# Nanobody designs against a bacterial cytoplasmic protein

The starting design is a 113-residue nanobody that meets its target, a bacterial cytoplasmic protein, with all three CDR loops.

Starting design: QVQLQESGGGLVQPGGSLRLSCAASGTSLKNKNLGWYRQAPGKERELVASISSIGLTGYAESVEGRFTISRDNVKNTLYLQMNSLKPEDTAMYYCRDTIFSSWGQGTQVTVSS

Target: MSIHIIPVNKLSAKALQGVIEEFISRNGTDYGAVEASLETMFRQVKSKLKDGSVVLVFDDETETTNIFLADDPILKKLR

The predicted pose of the binder on its target:
């Protein structure tokens, strides 16, 4: 079983949009004290991917993507 | 409304144990990446334990081997089992979705003789 960090700069804009939208759909529509639109959630995730505070991960066995904080201790186990 | 409510903190002696709970209402914890953070007075918040949407877990070095994160999808609750507690574990503990959620009130853990 393998989970891989996907460099964001290796994805086309369309591919990046698709993986972010899929992640957002799994996490529901609203979370926390402030109601967020899908566009707001998309911009948040895209900004965090671009500044490196979160990383995109692919799980080979489930063929799904996930997004973790860059310093998430789960990532230590992937190396 | 979506709410995450931490509970289970308290005063405990060094070497003791506590189990923290994070009950969710208005949302399901299933398939979410979740974490427990802590913040001691005068320090920054620290992610100490995380669990991925598919059940992978990770821990900060300072707590590895002593803390266990788990999720009960039936009860819609996230847990942190804390064993072998040390004075340096004293902090306010918070649960959240690692990407999107805001911070709750937290639950205080105090480890003191």
């Amino acid at each position: 079983m393998s989970i891989h960090i996907i460099p964001v700069n290796k994805l086309s804009a369309k591919a990046l949009q698709g993986v972010i939208e899929e992640f957002i759909s799994r996490n529901g529509t609203d979370y926390g004290a402030v109601e967020a639109s899908l566009e707001t959630m998309f911009r948040q995730v895209k900004s965090k991917l671009k500044d490196g505070s979160v990383v995109l991960v692919f799980d080979d066995e489930t063929e799904t993507t996930n997004i973790f904080l860059a310093d998430d201790p789960i990532l230590k186990k992937l190396r | 409304q979506v709410q995450l409510q931490e509970s289970g903190g308290g005063l405990v002696q060094p070497g003791g144990s506590l189990r923290l709970s994070c009950a969710a209402s208005g949302t399901s914890l299933k398939n979410k990446n979740l974490g427990w953070y802590r913040q001691a007075p005068g320090k920054e918040r620290e992610l100490v334990a995380s669990i991925s949407s598919i059940g992978l877990t990770g821990y900060a070095e300072s707590v590895e081997g002593r803390f266990t994160i788990s999720r009960d999808n039936v009860k819609n609750t996230l847990y942190l089992q804390m064993n072998s507690l040390k004075p340096e574990d004293t902090a306010m503990y918070y649960c959240r979705d690692t990407i999107f959620s805001s911070w709750g009130q937290g639950t205080q853990v105090t480890v003191s003789s």

All structures and binding changes here are computed predictions, not laboratory measurements. Numbering is sequential along each chain, with no antibody scheme applied.

Binder N33, S52 and S53 lie against the target strand spanning N66 to F68, while S50, T57 and Y59 hydrogen-bond to target D72, K77 and K76, respectively. In CDR3, F100 rests among the target's helical residues F23, N27, M41 and V45. All changes are in the binder.

## 1. G26Y+T98L

G26 in CDR1 has no stable contact, and T98 in CDR3 rests on target L69. The design ranks higher than the start and becomes the current lead. Y26 grazes target Y31, L98 stays on L69, and the binder's I99 backbone gains a hydrogen bond to target K48, while framework L47 leaves target D72. Leucine plausibly suits its nonpolar partner better, though this design does not separate the changes.

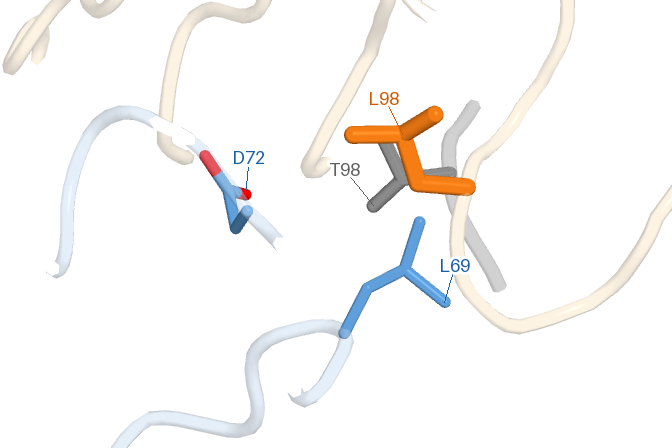
T98L beside target L69 and D72, with the old side chain gray, the new one orange and target residues blue. Each close-up shows one of several predicted models, with close polar atoms joined by dashes; the text follows the consensus of the predictions, so the two can differ.

## 2. I54T

I54 in CDR2 only brushes target D59 and T62. Predicted binding is improved, and the change is carried forward. T54 hydrogen-bonds to D59 and rests against T62, suggesting that a small hydroxyl side chain suits this polar patch better than a hydrocarbon.

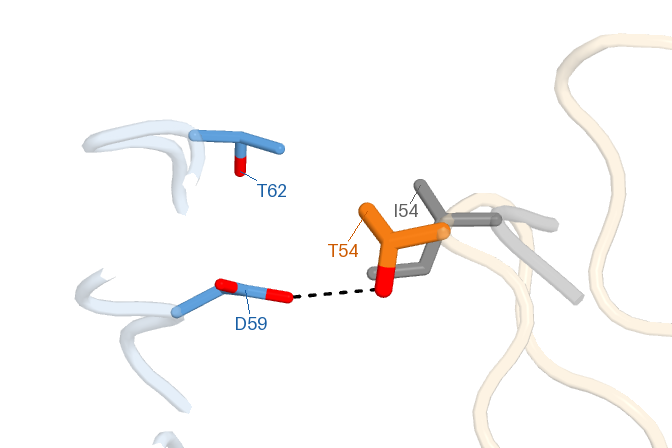
I54T with target D59 and T62.

## 3. Y26G

Y26 in CDR1 has no persistent contact in the current lead. With glycine restored, predicted binding is essentially unchanged, and the lead keeps Y26. G26 just reaches target D30. The tyrosine appears dispensable, pointing to T98L as the useful change in design 1.

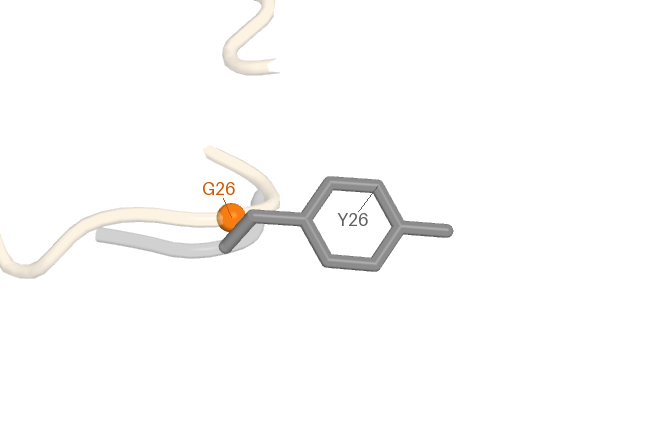
Y26G, with the old binder overlaid on the new pose and no target residue near enough to draw.

## 4. F100D

F100 in CDR3 sits against target F23, M41 and V45. Predicted affinity is lower, so phenylalanine stays. D100 holds no stable contact, probably because a short, charged side chain cannot cover this hydrophobic patch.

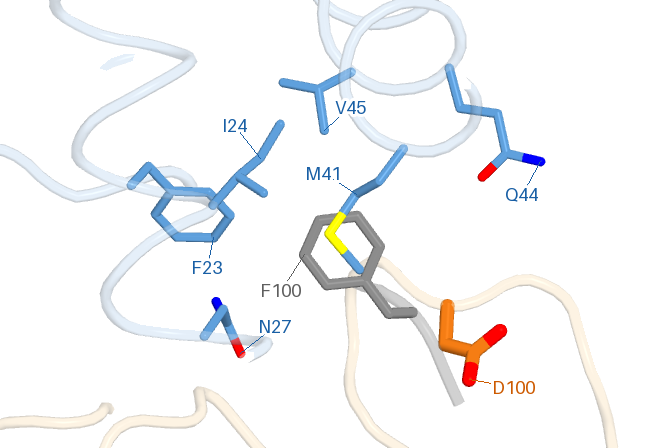
F100D with target residues including F23, M41 and V45.

## 5. G58A+S101T

G58 in CDR2 skims target P73 and I74, and S101 in CDR3 lies against target Y31. The pair is expected to hurt and is dropped. A58 presses on target P73, I74 and K77, while T101 only grazes Y31. Binder T54 loses its bond to target D59, and binder L56 leaves target I3. The added methyl at 58 may displace CDR2, although neither change is isolated.

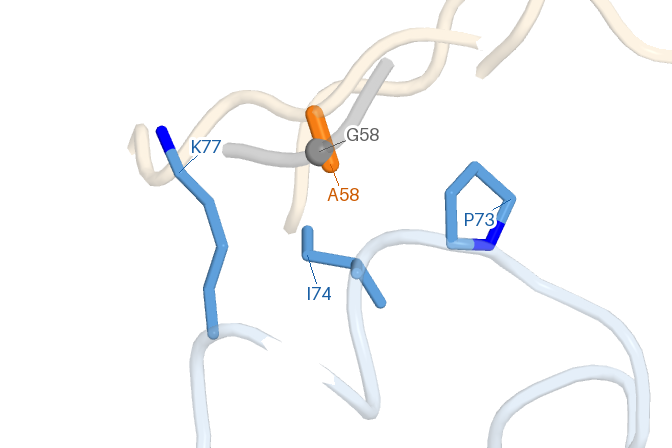
G58A with target P73, I74 and K77.

## 6. N31Y+S52L

N31 in CDR1 contacts target R26, and S52 in CDR2 contacts target F68. The design ranks far lower than the current lead. It yields no reliable pose, so contacts cannot explain the result. Leucine may be too large for the space beside F68, but the tyrosine could also contribute.

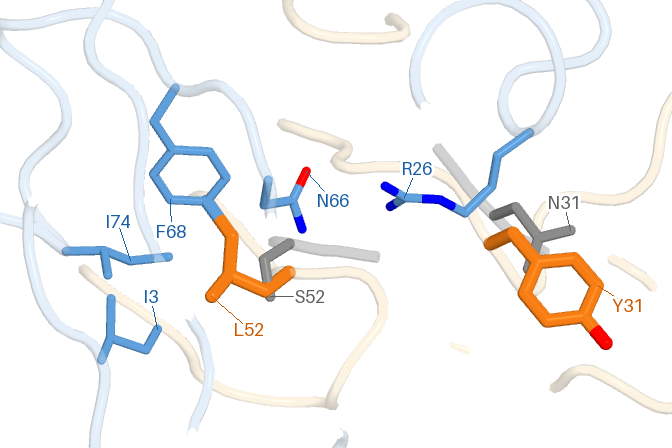
N31Y+S52L with target residues including R26 and F68.

## 7. N33W+I99Q

N33 in CDR1 hydrogen-bonds to target N66 and the I67 backbone and lies against F68. I99 in CDR3 touches target I67 and bonds through its backbone to target K48. Predicted binding is greatly reduced, and neither change is kept. The binder cannot be placed with confidence. Tryptophan probably cannot reproduce asparagine's bonds to the strand, and glutamine offers less nonpolar surface than isoleucine.

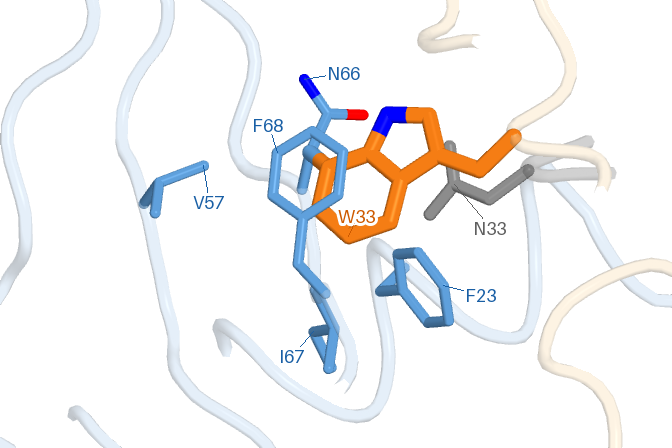
N33W with target residues including N66, I67 and F68.

## 8. L56N+G58Y

In CDR2, L56 covers target I3 and I74, and G58 lightly touches target P73 and I74. Predicted affinity is much lower, and the lead stands. No dependable pose emerges. Lost hydrophobic contact at 56 and crowding at 58 are both plausible causes.

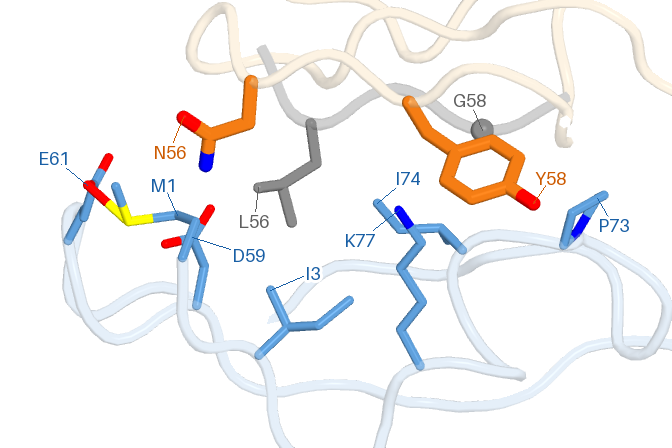
L56N+G58Y with target residues including I3, P73 and I74.

## 9. S53Y+L98R

S53 in CDR2 hydrogen-bonds to target N66, and L98 in CDR3 rests on target L69. This design ranks far lower and is set aside. Y53 lies against target R26 and N66 and bonds to T64; R98 contacts target F68 and L69 and forms a salt bridge with D72. These gains apparently fail to offset the lost hydrogen bonds from binder S53 to target N66 and from binder I99 to target K48.

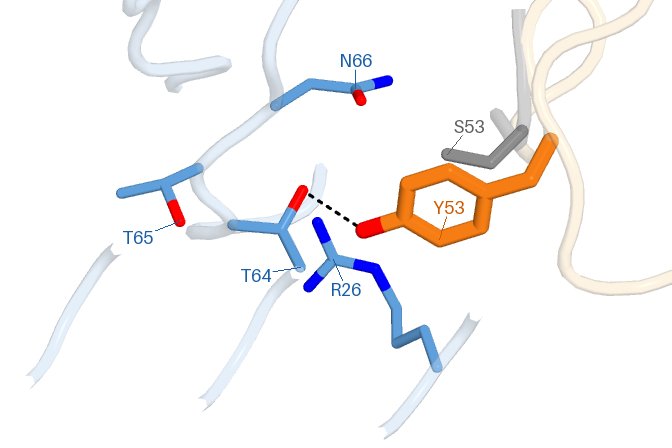
S53Y with target R26, T64, T65 and N66.

## 10. T27Y+F100Q

T27 in CDR1 grazes target D30, while F100 covers target F23, M41 and V45. Predicted binding is reduced, and the pair is discarded. Y27 meets target Y31 and binder K32 gains a salt bridge with target D30, but Q100 merely brushes M41. As in design 4, uncovering the hydrophobic patch is the likely cost.

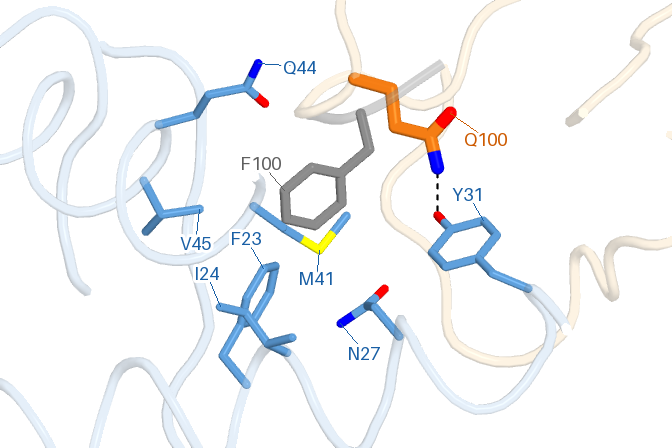
F100Q with target residues including F23, M41 and V45.

## 11. N31F+N33V

In CDR1, N31 contacts target R26, and N33 bonds to target N66 and the I67 backbone. The changes are expected to hurt substantially and are not kept. F31 still meets R26, but V33 trades the strand for target F23. Binder S53 now bonds to target R26, and binder T54 switches from target D59 to N66. Valine's side chain cannot hydrogen-bond, which may let the interface slip.

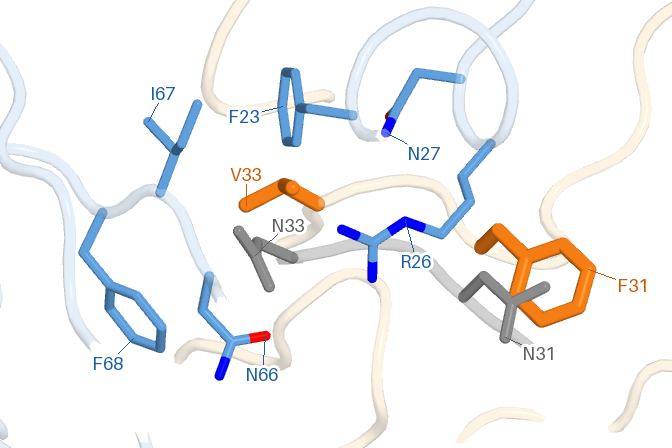
N31F+N33V with target residues including F23, R26 and N66.

## 12. G58S

G58 in CDR2 sits just within reach of target P73 and I74. With this change alone, predicted affinity is much lower, so glycine stays. There is no trustworthy pose to inspect. The position may lack room for a side chain or need a backbone shape that favors glycine.

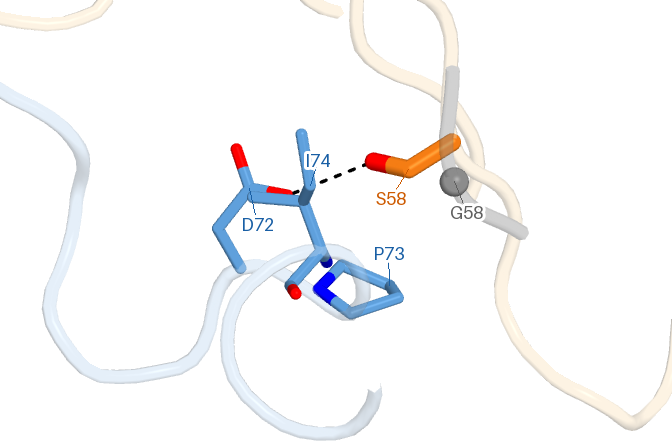
G58S with target D72, P73 and I74.

## 13. L34Y+Y59W

L34 in CDR1 brushes target Y31, and Y59 in CDR2 brushes target P73 and K76. The design ranks lower, leaving the lead in place. Y34 has no lasting contact, W59 grazes only P73, and binder I99 loses its bond to target K48. The larger side chains may shift the loops indirectly, but the contacts give no clear cause.

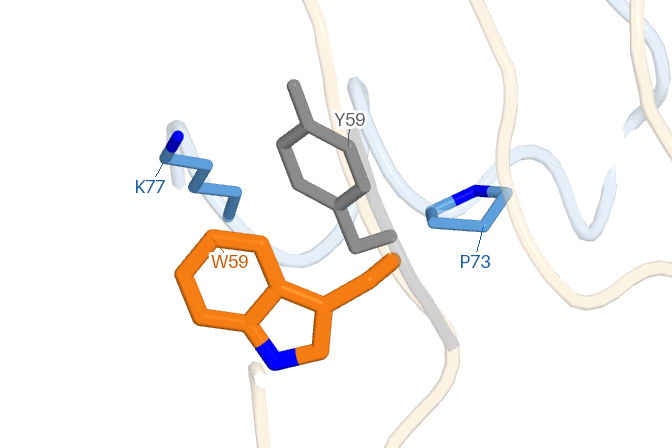
Y59W with target P73 and K77.

## 14. K32N+L98R

K32 in CDR1 bonds to the target N27 backbone and lies along Y31; binder L98 contacts target L69. Predicted binding is sharply reduced, and both changes are dropped. N32 scarcely reaches N27. As in design 9, R98 pairs with target D72 while binder I99 loses its bond to target K48. Arginine may pull CDR3 out of position, though it is never tested alone.

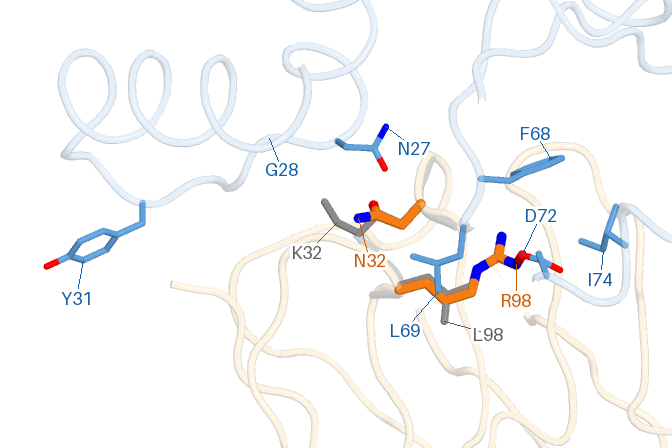
K32N+L98R with target residues including N27, Y31, L69 and D72.

## 15. I51V+G58A

In CDR2, I51 lightly touches target I74, and G58 skims target P73 and I74. The design ranks far lower and is not retained. V51 keeps its slight contact, while A58 presses on P73 and I74. Binder T54 loses its bond to target D59, and binder L56 leaves target I3 and I74. The resemblance to design 5 suggests that alanine pushes this loop away.

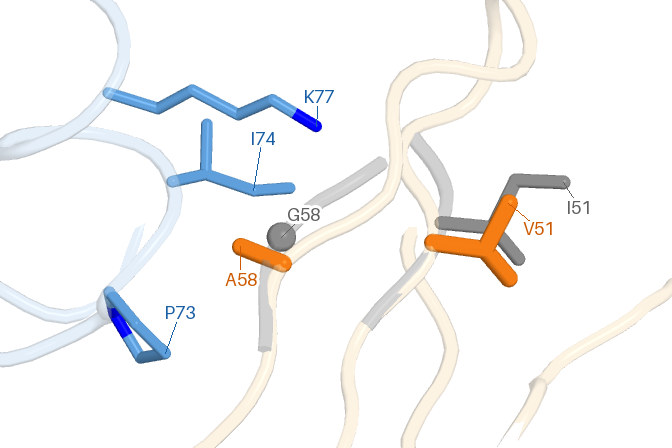
I51V+G58A with target P73, I74 and K77.

## 16. S28R+S101G

S28 in CDR1 grazes target Y31, and S101 in CDR3 rests against the same residue. Predicted affinity is higher, and this becomes the current lead. R28 forms a salt bridge with target D30, while G101 has no stable contact. The charge pair is the likelier benefit, although the changes are not separated.

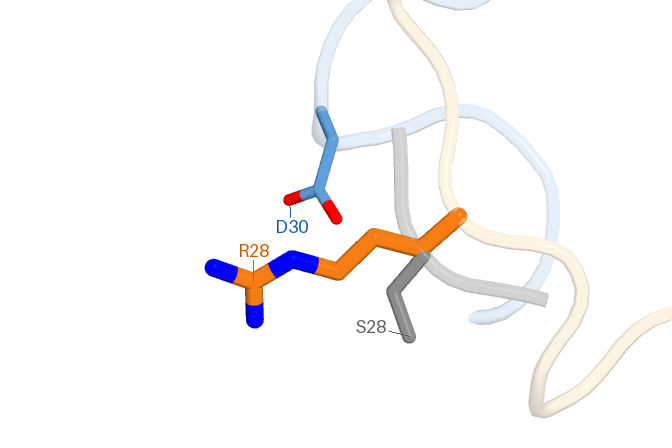
S28R with target D30.

## The final design and what the predictions favor

Design 16 is the best overall, carrying G26Y+S28R+I54T+T98L+S101G. It ranks far higher than the start, and its interface is predicted with moderate confidence.

Final design: QVQLQESGGGLVQPGGSLRLSCAASYTRLKNKNLGWYRQAPGKERELVASISSTGLTGYAESVEGRFTISRDNVKNTLYLQMNSLKPEDTAMYYCRDLIFGSWGQGTQVTVSS

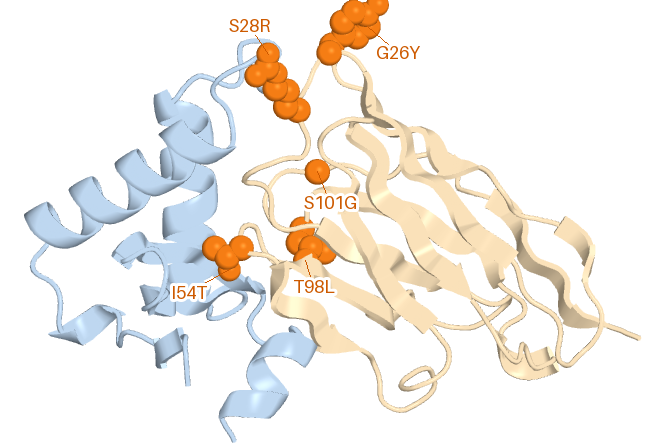
The final complex, with the target pale blue, the binder pale orange and side chains that differ from the start as orange spheres.

The predictions favor nonpolar binder side chains on the target's hydrophobic surfaces. The clearest case is F100 on target F23, M41 and V45; paired changes also support L98 on target L69 and L56 on target I3 and I74. Along the target's strands, they favor compact hydrogen-bonding residues: T54 for target D59 and, less directly, N33 and S53 for target N66. In CDR1, arginine at 28 appears to suit target D30, and lysine at 32 the target N27 backbone.

Binder position 58 is best left as glycine, since every design that replaces it ranks lower. The predictions also disfavor polar or charged residues at 100 and, on evidence from paired changes, bulky residues at 33, 52 or 53 and arginine at 98. New salt bridges appear to help only when the existing hydrogen bonds and hydrophobic contacts survive.